# Fitting a helical minibinder to a kringle domain

A kringle domain of mouse hepatocyte growth factor-like protein poses a problem of mixed chemistry. At the site considered here, short strands carry aromatic side chains, while the surrounding loops carry both acidic and basic groups. A binder has to cover the nonpolar surface without stripping water from charges that it cannot pair. The starting design is a minibinder of 67 residues that meets this site with two helices.

Target sequence: CYHGSGEQYRGSVSKTRKGVQCQHWSSETPHKPQFTPTSAPQAGLEANFCRNPDGDSHGPWCYTLDPDILFDYCALQRC

Starting binder sequence: MSEETREEAEIIEALIRKVERYLRIYERMLRRAPAGSPEARELRAYIRFLRRQLRKLRRELEEVEAS

This is the structural model for those sequences.
């Protein structure tokens, strides 16, 4: 689970709520990320783990490996 | 509407708002980009993609609300 909006979440969940695998934050395919380990070094954008670099109120999210789905919220619940 | 359906609609609405925010940012970036530049072409392509995502999400929301 994550606290608040999950801005401090640093777990290893890497799948969306629909079961789609997350894209690595450092990858530019299939989607070119606006948040990368370089552009947001304090956001914990590690591997393809779900994170909340933009303060989204609905929790950790990721870019997805499905080229037709840009991003989605992750299979995580608020504590 | 069931609790699961209500939760799904809320999530889709949040995704729509997220795409709309990104679209506004990229539209502003396009207005500042040099006309005819590679940057402007890439921004226009990405804006078209964001608009397709928005259309898809709006359709999904309609289907959830109709069920």
């Amino acid at each position: 689970c994550y606290h608040g909006s999950g801005e401090q979440y640093r777990g290893s969940v890497s799948k969306t709520r629909k079961g789609v695998q997350c894209q690595h934050w450092s990858s530019e395919t299939p989607h070119k990320p606006q948040f990368t380990p370089t552009s947001a070094p304090q956001a914990g954008l590690e591997a393809n783990f779900c994170r909340n670099p933009d303060g989204d109120s609905h929790g950790p999210w990721c870019y997805t490996l499905d080229p037709d789905i840009l991003f989605d919220y992750c299979a995580l619940q608020r504590c | 509407m069931s609790e699961e359906t209500r939760e799904e609609a809320e999530i889709i609405e949040a995704l729509i708002r997220k795409v709309e925010r990104y679209l506004r940012i990229y539209e502003r970036m396009l207005r500042r980009a040099p006309a005819g530049s590679p940057e402007a072409r890439e921004l226009r392509a990405y804006i078209r993609f964001l608009r397709r995502q928005l259309r898809k999400l709006r359709r999904e929301l309609e289907e959830v609300e109709a069920s």

All structures and outcomes described here are computational predictions, and none has been tested in the laboratory. Each step mutates the best binder so far, called the baseline, and is judged against it.

## The outer loops

The first step is E8S, in helix 1, where the binder's glutamate forms salt bridges with target R17 and K18. The predicted effect is negative, and the starting design remains the baseline. Serine keeps no lasting contact, and binder Q53 and K56 lose their hydrogen bonds to the backbone of target D68. A short, neutral side chain probably cannot replace the charge pairing at this basic loop.

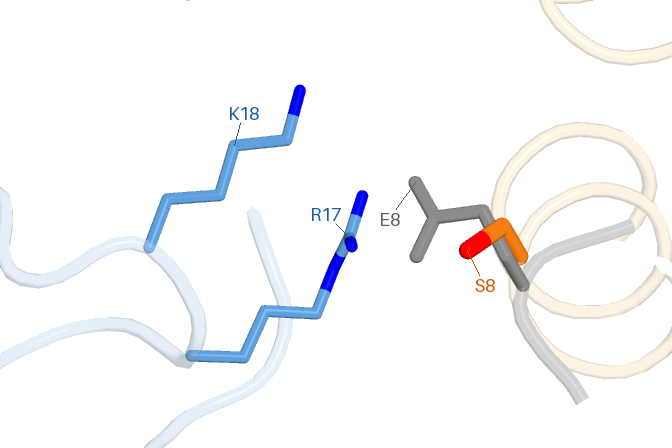
E8S beside target R17 and K18, with the old side chain in gray, the new one in orange and target residues in blue. Each close-up shows one of several predicted models, with close polar atoms joined by dashes; the discussion ignores those that don't recur across predictions.

In helix 2, F49W replaces a phenylalanine lying against target H31 and L70. Here the predicted effect is positive, and the mutant becomes the baseline. Tryptophan keeps both contacts and also reaches target D68. Elsewhere, binder R21 pairs with target D56 and binder Y22 meets target Y63 and L70, although binder Q53 loses its hydrogen bonds to the target backbone. The benefit may come from this wider adjustment as much as from the ring itself.

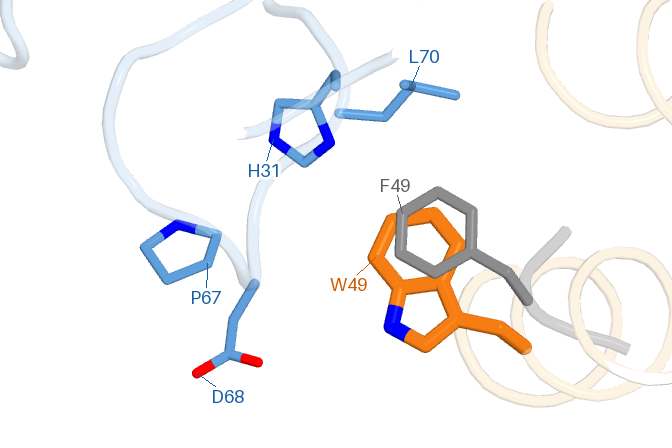
F49W with target H31, P67, D68 and L70.

K56R exchanges a helix 2 lysine that only grazes target D68. With a neutral predicted effect, it is not kept. Arginine rests against that aspartate in a salt bridge, and binder E60 pairs with target K18. Such ion pairs may gain little over the hydration they replace.

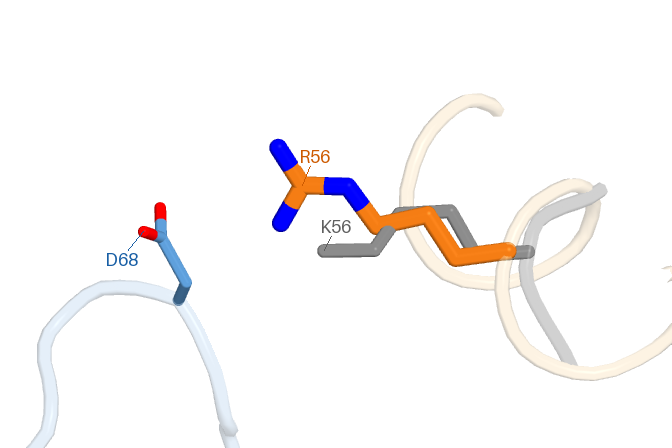
K56R next to target D68.

## The aromatic strands and their acidic neighbours

The next step combines Y22L and L50I. Binder Y22, in helix 1, touches target Q34, Y63, L70 and F71 and hydrogen-bonds to Y63, while binder L50, in helix 2, brushes target L70. The predicted effect is negligible, so the baseline stands. The new leucine retains only target Q34, and the isoleucine has no stable partner. Salt bridges from binder K56 to target D68 and from binder E60 to target K18 may offset the lost packing.

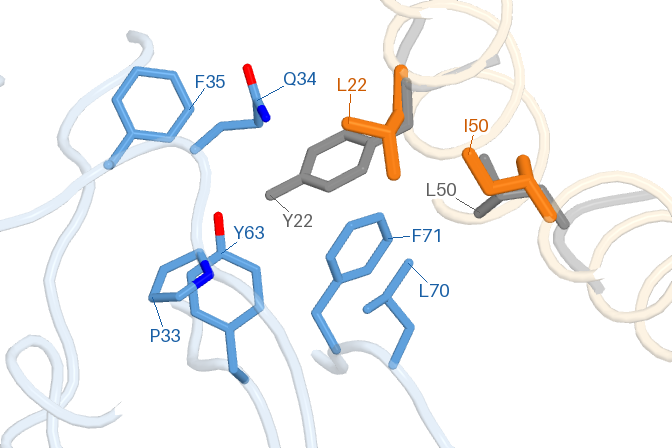
Y22L and L50I among target P33, Q34, F35, Y63, L70 and F71.

I11A shortens a helix 1 isoleucine that leans on target R17 and Y73. Its predicted effect is also neutral, and isoleucine stays. Alanine still touches the arginine but no longer the tyrosine, suggesting that hydrophobic bulk contributes little here.

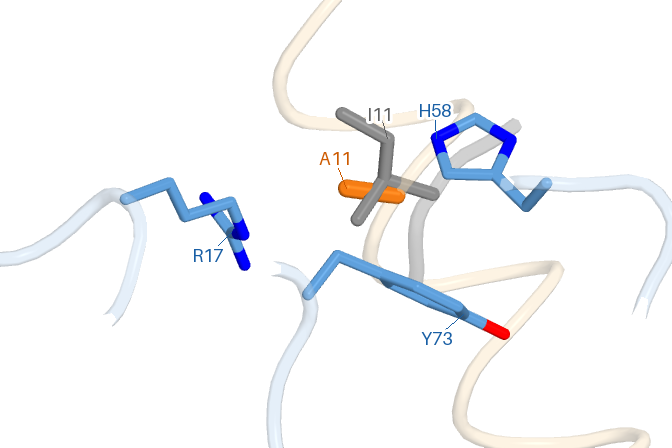
I11A with target R17, H58 and Y73.

K18Y and W49I alter both helices together. Binder K18 forms salt bridges with target D54 and D56 while lying against target W61 and F71, and binder W49 covers target H31, D68 and L70. The pair has a strongly negative predicted effect and is discarded. The binder shifts on the target, with the tyrosine touching only target D56 and the isoleucine missing target L70. Helix 1 loses further packing, while binder E42 and Y46 pick up target K32. Removal of the lysine's charge is a likely cause, but this step cannot separate the two mutations.

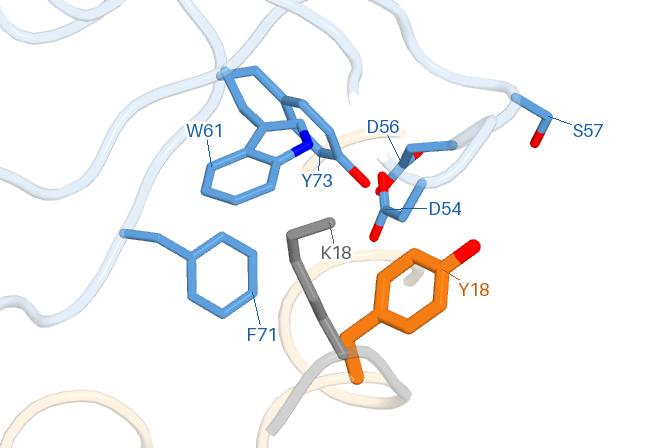
K18Y with target D54, D56, W61, F71 and Y73.

Y22W enlarges the binder ring that sits among target Q34, Y63, L70 and F71. The predicted effect is strongly negative, and tyrosine is retained. Tryptophan adds target F35 and W61 but gives up Q34 and the hydrogen bond to Y63, and binder W49 leaves target L70. The contacts alone do not explain so large a penalty, though the bulkier ring may disturb the seating of the helices.

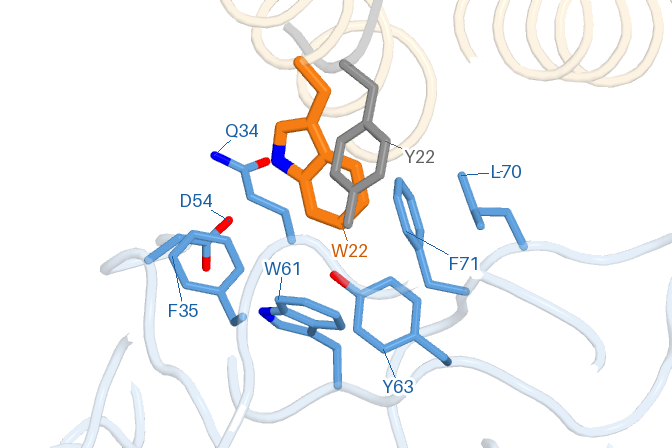
Y22W surrounded by target Q34, F35, W61, Y63, L70 and F71.

K56Y puts an aromatic ring in place of the binder lysine at the edge of target D68. This proves negative in its predicted effect, leaving the baseline as it is. Tyrosine finds no persistent partner, and the bridge from binder R21 to target D56 disappears, although binder E60 gains one to target K18. Since arginine is tolerated here, a flexible cation probably suits this acidic loop better.

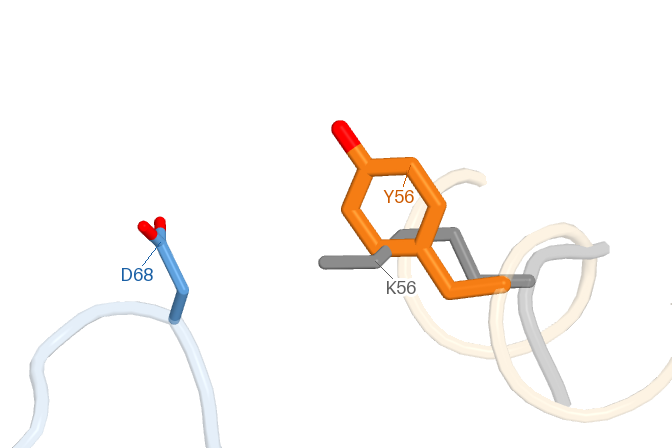
K56Y near target D68.

K18W changes only the binder lysine held between target D54, D56, W61 and F71. A large negative predicted effect rules it out. Tryptophan contacts target F35, D54, W61 and F71 and hydrogen-bonds to target D56 and Y73, but the lysine's salt bridges are gone, as is that of binder R21. The pocket appears to favor lysine's particular construction, a slim hydrocarbon stem for the aromatic rings and a charged tip for the carboxylates.

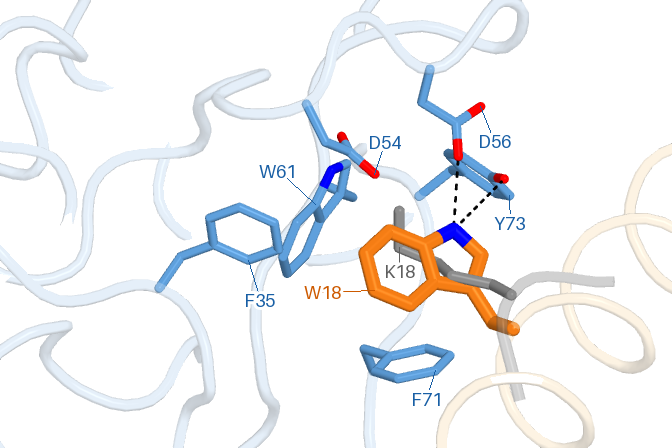
K18W with target F35, D54, D56, W61, F71 and Y73.

## The histidine-bearing loops

I11T introduces a hydroxyl where the binder's isoleucine meets target R17 and Y73. The predicted effect is positive, and T11 joins W49 in the baseline. Threonine preserves both contacts and adds packing and a hydrogen bond with target H58. Because alanine makes no difference at this position, the gain plausibly comes from the new polar interaction rather than from smaller size.

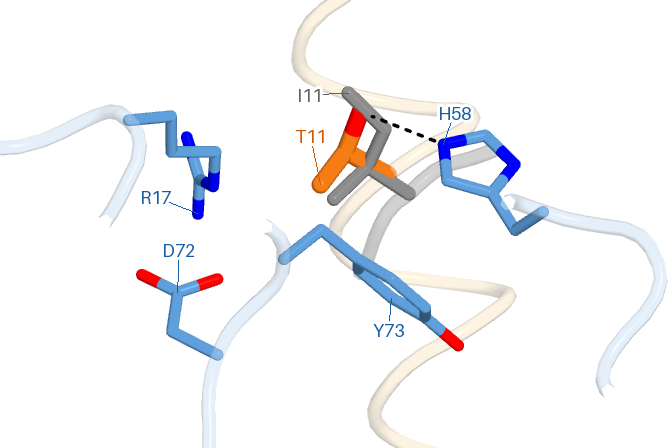
I11T alongside target R17, H58, D72 and Y73.

I25M and Y46M replace two marginal contacts, that of binder I25 in helix 1 with target Q34 and that of binder Y46 in helix 2 with target L70. Together they have a negative predicted effect, and neither is adopted. Binder M25 settles against the glutamine, whereas M46 holds nothing consistently. Binder E8 also loses its bridge to target K18, and binder Y22 its packing with target Y63. These indirect losses may matter, but neither methionine can be singled out.

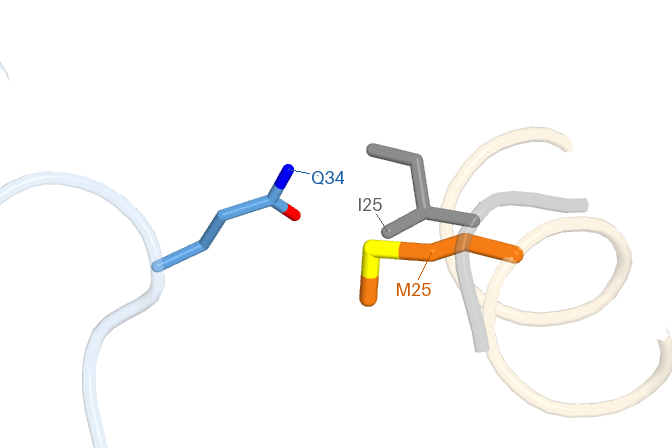
I25M beside target Q34.

E42D and W49V shorten two side chains of helix 2. Binder E42 has no regular partner, and W49 lies across target H31, D68 and L70. For this pair the predicted effect is positive, so both enter the baseline. Aspartate forms a salt bridge with target K32, and valine touches the same residues as tryptophan. Binder Y46 now rests on target K32 and hydrogen-bonds to its backbone, while binder Y22 hydrogen-bonds to target D54. In exchange, binder E8, T11 and V19 loosen their hold on target K18, R17 and F71, respectively. The shorter side chains may let helix 2 sit closer to the loop bearing target K32, but the credit belongs to the pair.

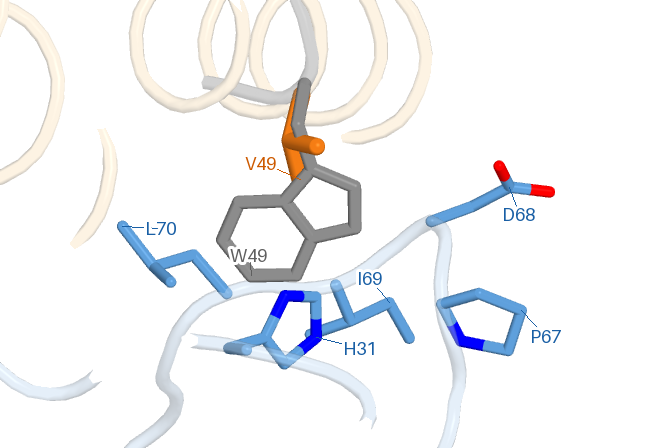
W49V with target H31, P67, D68, I69 and L70, the old binder being superimposed on the new pose.

## Around target F71 and beyond the contact face

V19A trims a helix 1 valine that now only skims target F71. The predicted effect is neutral, and valine remains. Alanine lies against that ring, while binder V49 loses target H31. Either small nonpolar residue seems adequate here.

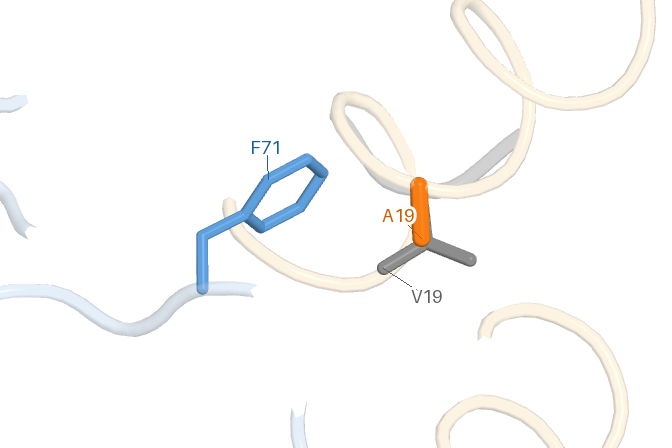
V19A next to target F71.

E62A and A66S fall near the end of helix 2, where neither original residue engages the target. No appreciable predicted effect follows, and the mutations are dropped. The replacements make no stable contact either, which probably explains the result. At target K32, packing by binder D42 replaces that by binder Y46.

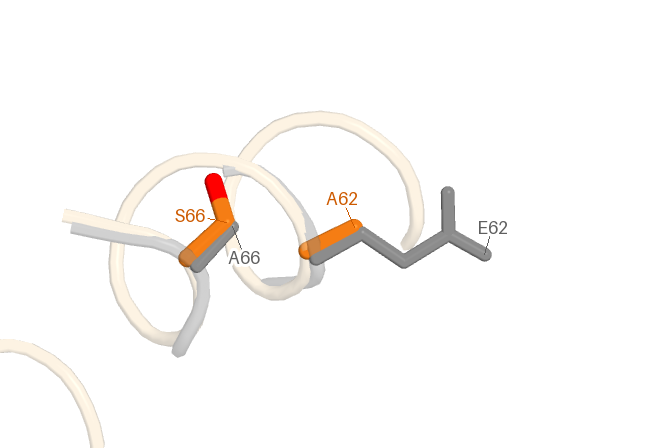
E62A and A66S, with no target residue close enough to be drawn.

Y22T is combined with I25M. In this baseline, binder Y22 hydrogen-bonds to target D54 and rests on target F71, while I25 has no sustained contact. The predicted effect comes out negative, and the baseline is unchanged. Threonine keeps the phenylalanine contact but loses the hydrogen bond, and methionine scarcely reaches target Q34. Hydrogen bonds from binder T11 to target H58 and from binder Y26 to target Q34 also vanish, despite added contacts at target D68 and F71. Threonine may be too short for this position, although I25M occurs in two unfavorable pairs and could share the responsibility.

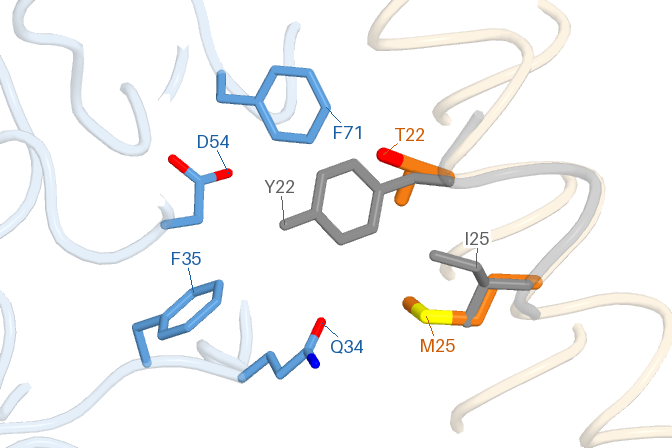
Y22T and I25M with target Q34, F35, D54 and F71.

E27Q removes the charge from a helix 1 glutamate that has no settled target contact. Its predicted effect is negligible, and it is not carried forward. Glutamine is equally unengaged, which probably accounts for the indifference, and a new bridge from binder K56 to target D66 brings no evident benefit.

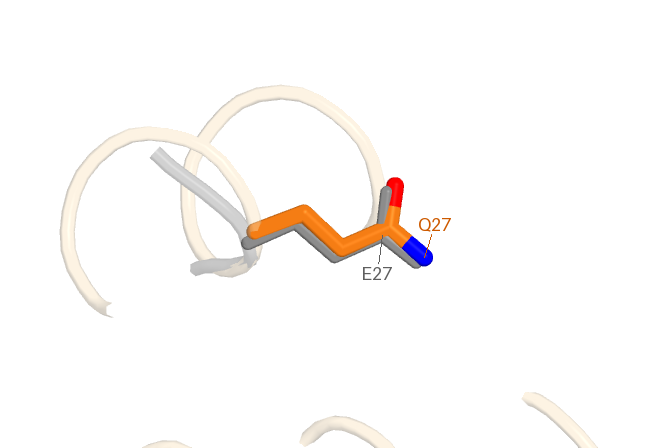
E27Q, with no target residue near enough to appear.

## The interface as a whole

The best design carries I11T, E42D and F49V, the last reached by way of tryptophan. Relative to the start, their combined predicted effect is strongly positive, and the interface is modelled with confidence.

Final binder sequence: MSEETREEAETIEALIRKVERYLRIYERMLRRAPAGSPEARDLRAYIRVLRRQLRKLRRELEEVEAS

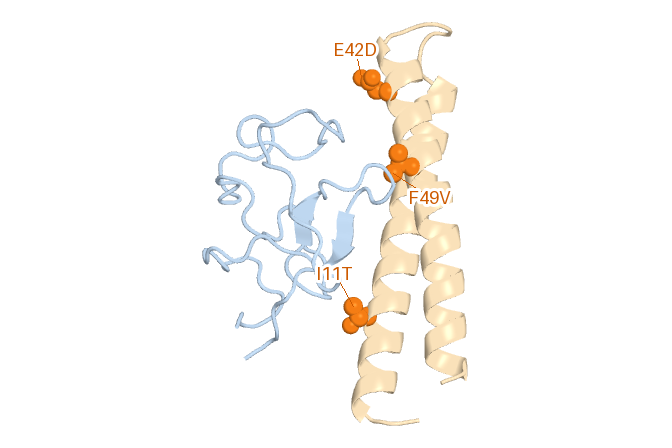
The final complex, with the target in pale blue, the binder in pale orange and side chains that differ from the start as orange spheres.

In helix 1, the predictions favor a lysine at position 18, paired with target D54 and D56 and lying against target W61 and F71. Around it, binder A14 and L15 cover target Y73, and a small hydrogen-bonding residue at position 11 engages target H58. Tyrosine suits binder position 22, although leucine is tolerated in one double mutant. Glutamate is preferred to serine at binder position 8 in the starting design, but is not among the main final contacts.

In helix 2, the favored combination is aspartate at position 42, facing target K32, with a compact hydrophobic residue at 49. Binder Y46, L50 and Q53 supply packing or backbone hydrogen bonds, while binder R52 pairs with target D68 and binder E60 with target R17 and K18, although none of these five positions is tested alone.

The predictions argue against aromatic replacements for the binder lysines at 18 and 56, and against tryptophan at 22. Added ion pairs at the rim and changes away from the contact face offer little. This target is predicted to prefer side chains matched in charge and size to their surroundings over ones that simply touch more of it.